User: The target is the two-component-system connector protein AriR, from Enterobacteriaceae.

Target sequence: MQTQPIIASLSDKTLENFFSRSGEAMAEEAKLLGDVAQEMLAVGMPLTNKNLIICLIKSLDCAEGVVQADIIRKTLEIVVSHTSDDF

Starting antibody Fv, with heavy (HC) and light (LC) chains each numbered sequentially: VH: EVQLVESGGGLVQPGGSLRLSCAASGFTSKSYAMHWVRQAPGKGLEWVAAIASLFGGTYYADSVKGRFTISADTSKNTAYLQMNSLRAEDTAVYYCSRAEVNYGFSVWGQGTLVTVSS VL: DIQMTQSPSSLSASVGDRVTITCRASQDVDISVAWYQQKPGKAPKLLIYSADNLQSGVPSRFSGSRSGTDFTLTISSLQPEDFATYYCQQTSELPLTFGQGTKVEIK

Here is the predicted structure of the unmutated complex.
């Protein structure tokens, strides 16, 4: 069972734990999250759940077909559900 | 071998426009960010703009926001900087650069000079 | 915006000297600092990334370190080819910002 290496760098261990326990069931979502996180760092955005959500929403505008869009939506739901809303 | 080559610089009047190009070759990563950094004569480095290829995000320094537009044509491996409403303070050598996985700018073009003068 | 305050603005040193250039971030940037060398008429060249990692092909006399928001570039034994201007850069958040530069002159 493999977690994308960049996901392990997130300060929020809840996401890392989720993908570790999910195994192959969420492999495409874990890969997508890793790719988005890597590009965020290349742009100069802090690696935070808030920024991941912003970038995943932008990725929907660039999605190539229904399958890719579905993977992006599922990934977004996972990140949102694991993001603190303490205000 | 990875390379970045800028072009499109030149002399322009204040209020004018130029479009810079940054042609990329030899890159193998699909997830990357292309940046523009400028250096006024005798001055330091100033970050200008970035574009992210995967999610299509564009980002600008406050000094150019609303006047400059960064874009990319992935079929040509080329990024562009459309510069409108140019001012004397935009005079600089413009470099394109790619952020590597190590979070530094490891690849730079040779730069292209933009001179804005009345 | 994160300000990178670099010092000194210039220095003169002899071949063989140990040279230290510092950069202070106005807020926490973790380890997200890079160092560049620029010679006249040339593009900047990456020396150090992530505060203390030496870029491939850069001589081992160059090193980086961090203490909180203070970052240091060290040249352990200055060589004639090290005459250049050096810049720090934070890569933690947009807008990306550079220090003002340090011109190193060889006596």
């Amino acid at each position: 069972m493999q977690t994308q290496p960049i996901i392990a760098s997130l300060s929020d261990k809840t996401l890392e734990n989720f993908f570790s326990r999910s195994g192959e069931a969420m492999a495409e979502e874990a890969k997508l999250l890793g790719d988005v996180a890597q590009e965020m760092l290349a742009v100069g955005m802090p690696l935070t759940n808030k920024n991941l959500i912003i970038c995943l929403i932008k990725s929907l505008d660039c999605a190539e077909g229904v399958v890719q869009a579905d993977i992006i939506r599922k990934t977004l739901e996972i990140v949102v559900s694991h993001t603190s809303d303490d205000f | 071998e990875v390379q970045l080559v800028e072009s499109g610089g030149g002399l322009v009047q204040p209020g004018g426009s130029l479009r810079l190009s940054c042609a990329a070759s030899g890159f193998t990563s699909k997830s990357y960010a292309m940046h523009w950094v400028r250096q006024a004569p005798g001055k330091g480095l100033e970050w200008v703009a970035a574009i992210a290829s995967l999610f299509g995000g564009t980002y600008y320094a406050d000094s150019v926001k609303g006047r400059f537009t960064i874009s990319a044509d992935t079929s040509k491996n080329t990024a562009y900087l459309q510069m409108n409403s140019l001012r004397a303070e935009d005079t600089a050598v413009y470099y394109c650069s790619r952020a590597e996985v190590n979070y530094g700018f490891s690849v730079w073009g040779q730069g292209t000079l933009v001179t804005v003068s009345s | 915006d994160i300000q990178m305050t670099q010092s000194p603005s210039s220095l003169s040193a002899s071949v063989g000297d140990r040279v230290t250039i510092t950069c202070r971030a106005s807020q926490d940037v973790d380890i997200s600092v890079a160092w560049y060398q620029q010679k006249p008429g040339k593009a900047p060249k990456l020396l150090i990334y992530s505060a203390d990692n030496l870029q491939s092909g850069v001589p081992s006399r160059f090193s980086g370190s961090r203490s909180g928001t203070d970052f240091t570039l060290t040249i352990s034994s200055l060589q004639p080819e090290d005459f250049a201007t050096y810049y720090c850069q934070q890569t933690s958040e947009l807008p990306l910002t550079f220090g003002q530069g340090t011109k190193v002159e060889i006596k």

Expert: All structures and binding outcomes discussed here come from a prediction model, not from measurement.

User: What happens with HC H35K and HC A99V?

Expert: HC H35 hydrogen-bonds to the backbone of target A42 and touches V43, while HC A99 rests on A42. The pair is predicted to be tolerated without gain, so the starting design remains the baseline. The lysine only grazes A42, and the valine meets target L41, possibly offsetting the lost bond.

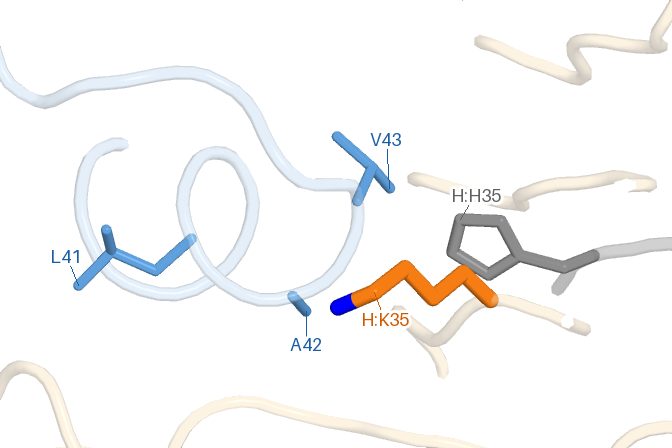
HC H35K is shown with the old side chain in gray, the new in orange, and target L41, A42 and V43 in blue. Throughout, dashed lines are the polar contacts of just the one model drawn; the text follows the consensus of the predictions, so the two can differ.

User: What about HC V101G with LC S32Y?

Expert: HC V101 brushes target Q38, and LC S32 has no stable contact. This mutant is predicted to bind better and becomes the baseline. The glycine lightly touches target Q38, L41 and A42, while the tyrosine finds no lasting partner. Removing the branched side chain may let the loop settle against the helix, but the contacts explain little.

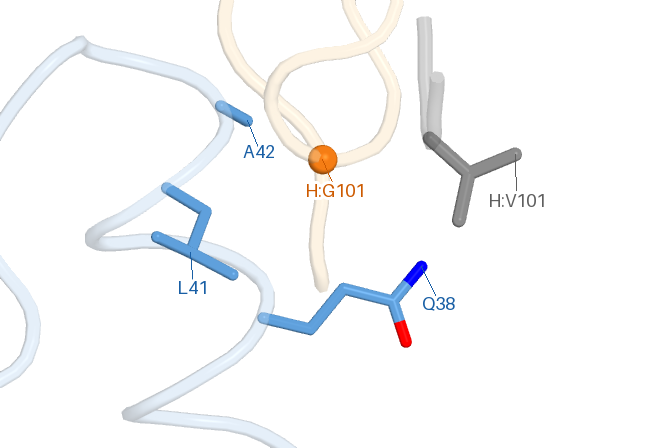
HC V101G appears beside target Q38, L41 and A42.

User: And HC S53T with HC F55Y?

Expert: In CDR-H2, HC S53 hydrogen-bonds to target E39 through backbone and side chain, and HC F55 lies against target E39, M40, C55, K58 and S59. The changes are predicted to strengthen binding, and both are kept. The threonine retains the backbone bond, the tyrosine has the same neighbors, and HC A50 gains target V43. These conservative changes may refine the loop's fit.

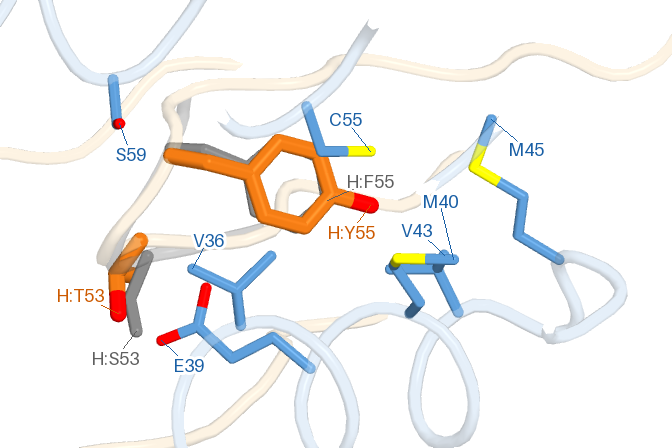
HC F55Y and HC S53T are drawn with target residues including E39, M40 and C55.

User: How do HC Y59F and LC S92L fare?

Expert: HC Y59 covers target V43 and M45, and LC S92 skims target G44. The mutant is predicted to bind worse and is dropped. The phenylalanine keeps both partners and the leucine grazes G44 and M45, but HC A50 loses V43 and HC Y55 loses target M40. The missing hydroxyl or the bulkier leucine could be responsible.

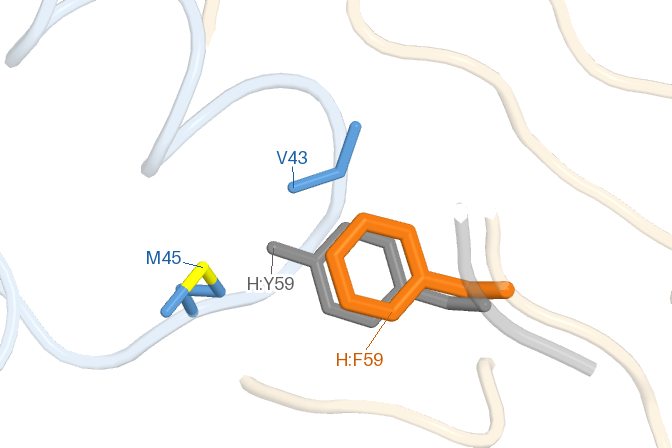
HC Y59F is shown against target V43 and M45.

User: What of HC Y59Q with HC E100L?

Expert: HC Y59 sits on target V43 and M45, while HC E100 just reaches target Q38 and A42. This pair is predicted to impair binding severely, so the baseline stands. The leucine packs against Q38, but the glutamine hardly reaches V43, and LC L94 loses its backbone bond to target G44. A flexible polar chain probably covers this hydrophobic patch less well than a ring.

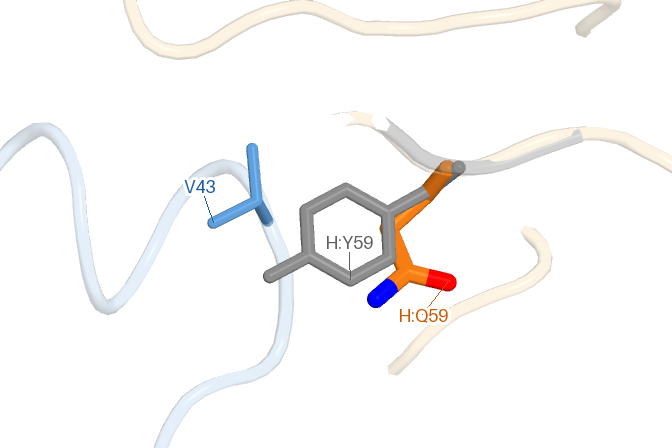
HC Y59Q appears near target V43, with the old binder laid onto the new pose.

User: What do HC Y55R and HC Y103D do?

Expert: HC Y55 spans target E39, M40, C55, K58 and S59, whereas HC Y103 has no stable contact in the baseline. The changes are predicted to be very damaging and are discarded. The arginine touches E39 and hydrogen-bonds to S59, and the aspartate stays unengaged. The pose shifts, and HC H35 bonds to the backbone of target V43 instead of A42. The ring at HC 55 may help hold the antibody in register.

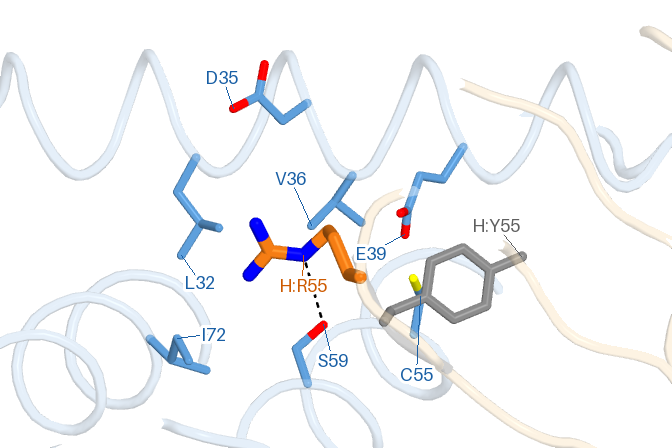
HC Y55R is drawn among target residues including E39, C55 and S59.

User: And HC Y55T with LC L94Y?

Expert: HC Y55 bridges the target helices bearing E39 and C55, while LC L94 touches target V43 and shares a backbone bond with G44. Binding is predicted to weaken greatly, and neither change is kept. No reliable pose emerges, so it is only a guess that one site loses packing while the other becomes crowded.

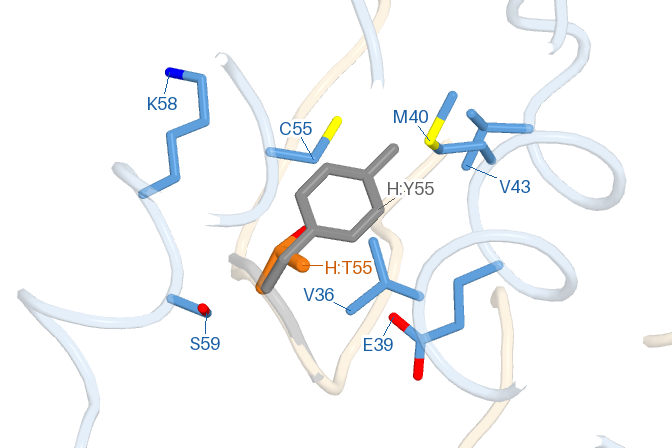
HC Y55T is laid onto the earlier design's pose, near target E39, M40, C55 and K58.

User: What about HC G57Q and HC Y59R?

Expert: HC G57 grazes target K58, and HC Y59 covers target V43 and M45. The mutant is predicted to bind far worse, leaving the baseline unchanged. It cannot be placed with confidence. A charge may suit the hydrophobic patch poorly, or the loop may need glycine's flexibility.

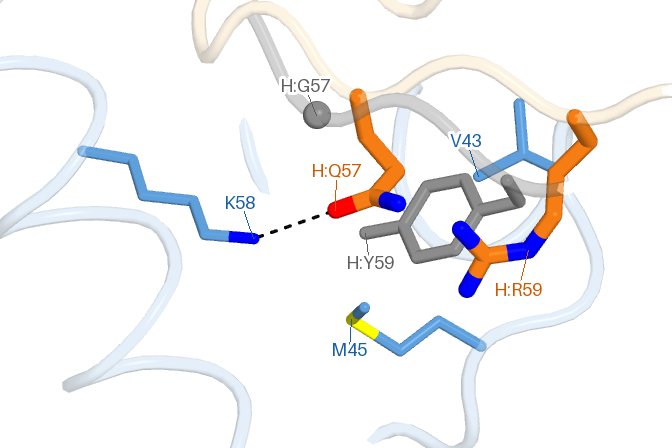
HC Y59R and HC G57Q appear with target V43, M45 and K58.

User: And HC G57S with HC Y59K?

Expert: These replace the same glycine near target K58 and the same ring over target V43 and M45. They are predicted to impair binding heavily and are set aside. Again there is no dependable pose. Even a small residue at HC 57 does not help, which casts suspicion on losing the ring, though neither change is isolated.

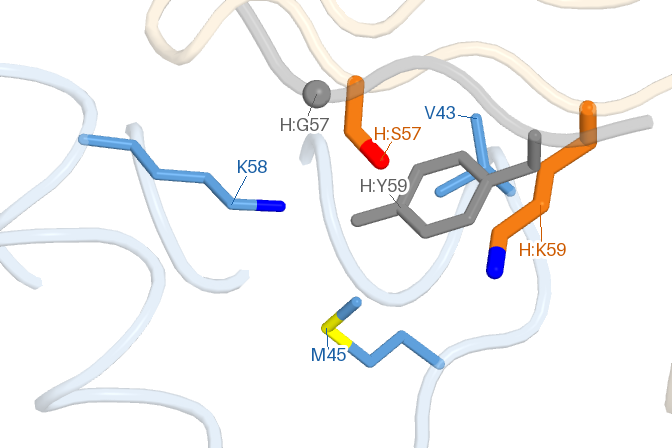
HC Y59K and HC G57S are shown beside target V43, M45 and K58.

User: How does HC A52Y with HC N102D compare?

Expert: HC A52 sits against target E39, and HC N102 against target L41. The pair is predicted to be highly damaging, so the baseline holds. Without a trustworthy pose, contacts cannot explain this, but tyrosine may be too large for the space beside E39.

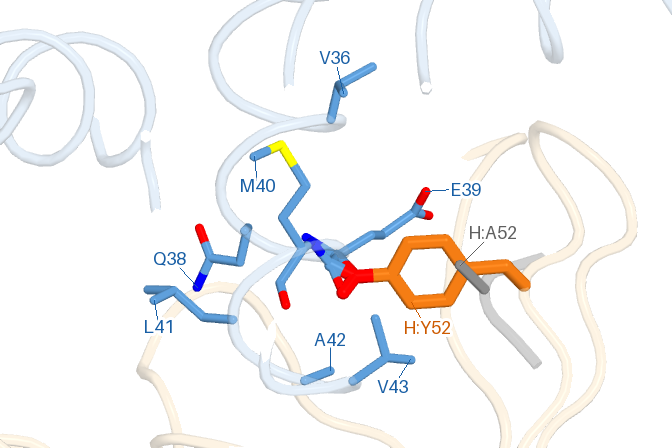
HC A52Y is drawn with target residues including E39, A42 and V43.

User: What happens with HC Y59H and HC N102R?

Expert: HC Y59 contacts target V43 and M45, and HC N102 contacts target L41. The changes are predicted to weaken binding and are not kept. Both new residues retain those partners, but HC Y55 takes over target D35 and V36 from HC L54, and HC T53 loses its backbone bond to target E39. That rearrangement of CDR-H2 may be the cost.

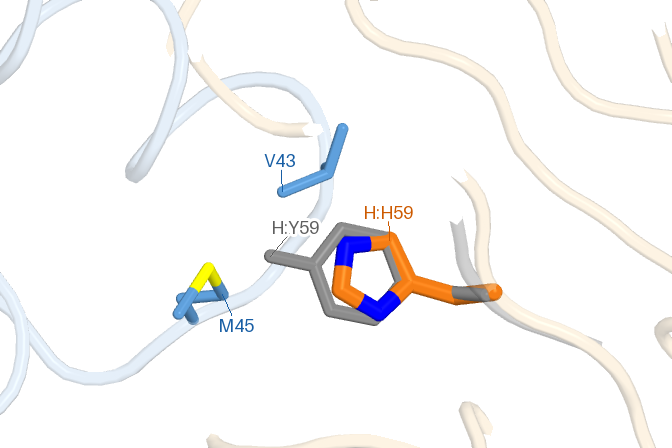
HC Y59H appears next to target V43 and M45.

User: What about HC A33L with HC Y59D?

Expert: HC A33 nestles against target A42 and V43, and HC Y59 lies over V43 and M45. This mutant is predicted to bind much worse and is dropped. Its pose is uncertain. Plausibly, leucine crowds a close contact while aspartate puts a charge on a nonpolar surface.

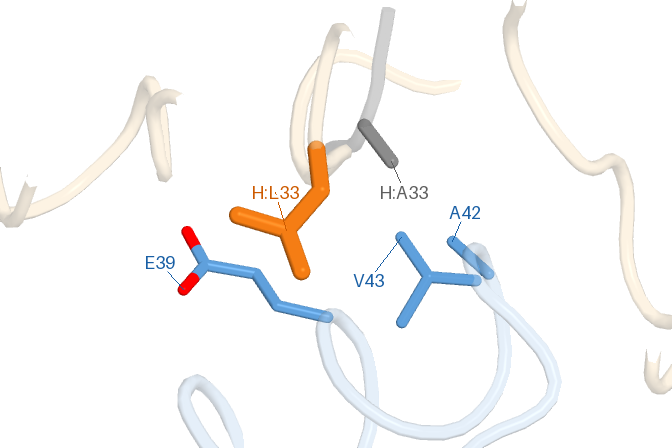
HC A33L is shown with target E39, A42 and V43.

User: And HC Y55V with HC Y103M?

Expert: HC Y55 reaches from target E39 and M40 to C55, K58 and S59, while HC Y103 lacks a steady partner. Binding is predicted to be greatly impaired, and the baseline stays. The valine touches target V36 and C55 and bonds to E39 through its backbone, and the methionine remains unengaged. LC L94 also loses target G44. Valine seems too short to replace the ring.

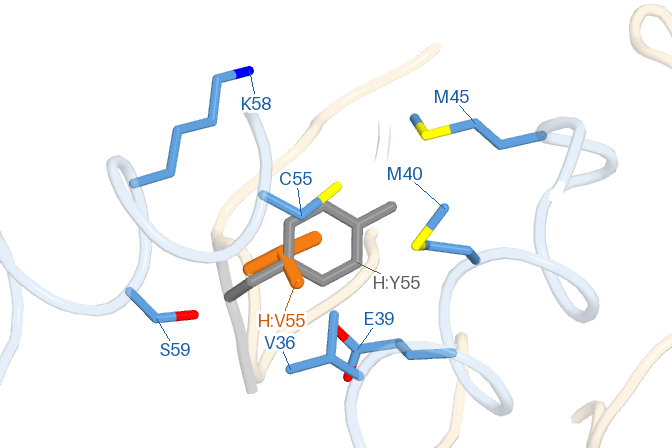
HC Y55V is drawn among target residues including V36, E39 and C55.

User: What do HC H35L and HC A52Y give?

Expert: HC H35 bonds to the backbone of target A42 and touches V43, and HC A52 meets target E39. Together the changes are predicted to weaken binding sharply, so neither is retained. The leucine keeps V43, but its side chain cannot hydrogen-bond. The tyrosine reaches target E39, V43 and C55 in a shifted pose, suggesting that its bulk displaces the antibody.

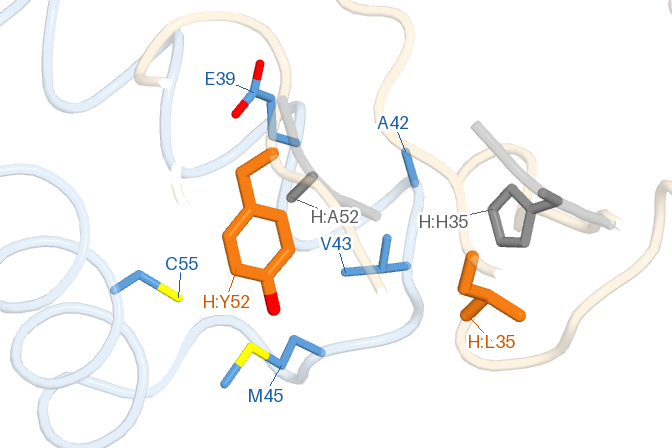
HC A52Y and HC H35L appear near target E39, A42, V43 and C55.

User: How about HC Y55N with HC G57R?

Expert: HC Y55 packs across both target helices, and HC G57 skims target K58. The mutant is predicted to bind far worse and is discarded. The asparagine keeps target K58 and S59 but loses the packing on E39, M40 and C55. The arginine only brushes target I54, C55 and K58, probably too little to compensate.

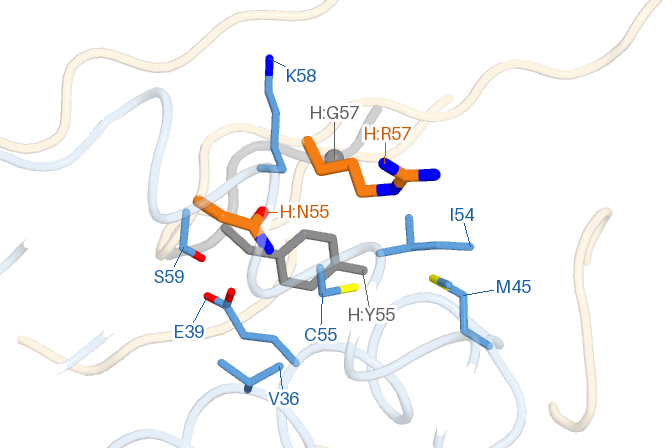
HC Y55N and HC G57R are shown with target residues including I54, C55, K58 and S59.

User: And HC N102S with LC L94Q?

Expert: HC N102 rests on target L41, while LC L94 touches target V43 and G44 and shares a backbone bond with G44. The pair is predicted to improve binding and becomes the baseline. The glutamine keeps that bond and adds one to the V43 backbone, while the serine eases off L41. HC G101 gains a backbone bond to target A42, LC Y32 meets L41, and LC L96 meets V43. Satisfying more of the target's backbone probably helps, though neither change can be credited alone.

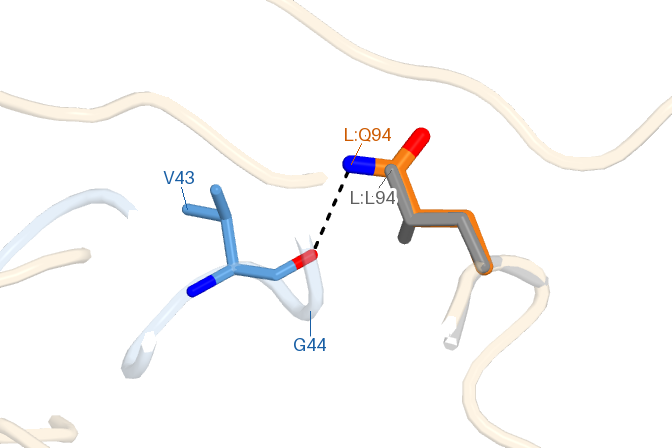
LC L94Q is drawn beside target V43 and G44.

User: Which design is best overall?

Expert: The one carrying HC S53T, F55Y, V101G and N102S, plus LC S32Y and L94Q. It is predicted to bind far better than the start, with moderate confidence in the modelled interface.

Its sequence: VH: EVQLVESGGGLVQPGGSLRLSCAASGFTSKSYAMHWVRQAPGKGLEWVAAIATLYGGTYYADSVKGRFTISADTSKNTAYLQMNSLRAEDTAVYYCSRAEGSYGFSVWGQGTLVTVSS VL: DIQMTQSPSSLSASVGDRVTITCRASQDVDIYVAWYQQKPGKAPKLLIYSADNLQSGVPSRFSGSRSGTDFTLTISSLQPEDFATYYCQQTSEQPLTFGQGTKVEIK

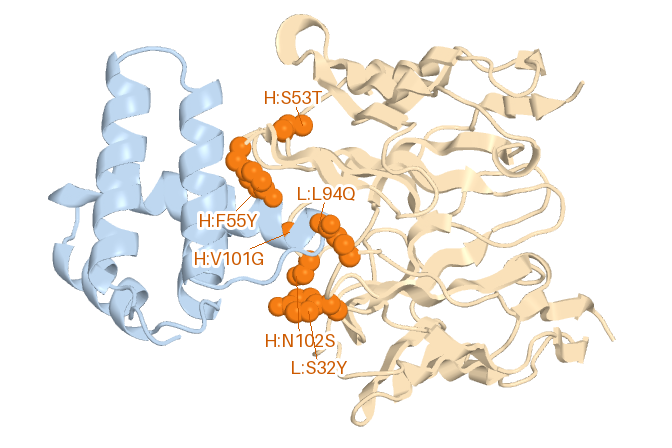
The final complex shows the target in pale blue and the binder in pale orange, with changed side chains as orange spheres.

User: What does this target want from a binder?

Expert: The predictions favor hydrogen bonds at two sites. Target E39 is held by the backbones of HC Y32, T53, L54 and Y55, plus the threonine hydroxyl. The target backbone from A42 to G44, where the helix ends, pairs with HC H35, HC G101 and LC Q94.

Around these bonds, they favor tyrosine at HC 55 to bridge the helices and at HC 59 to cover target V43 and M45. Mutants with other rings at HC 59 lose less than those without one. Small residues appear to suit HC 33, 52, 57, 101 and 102.

They disfavor nonaromatic residues at HC 55 or 59 and bulk at HC 33 or 52. Because every mutant pairs two changes, these preferences for single positions remain inferences.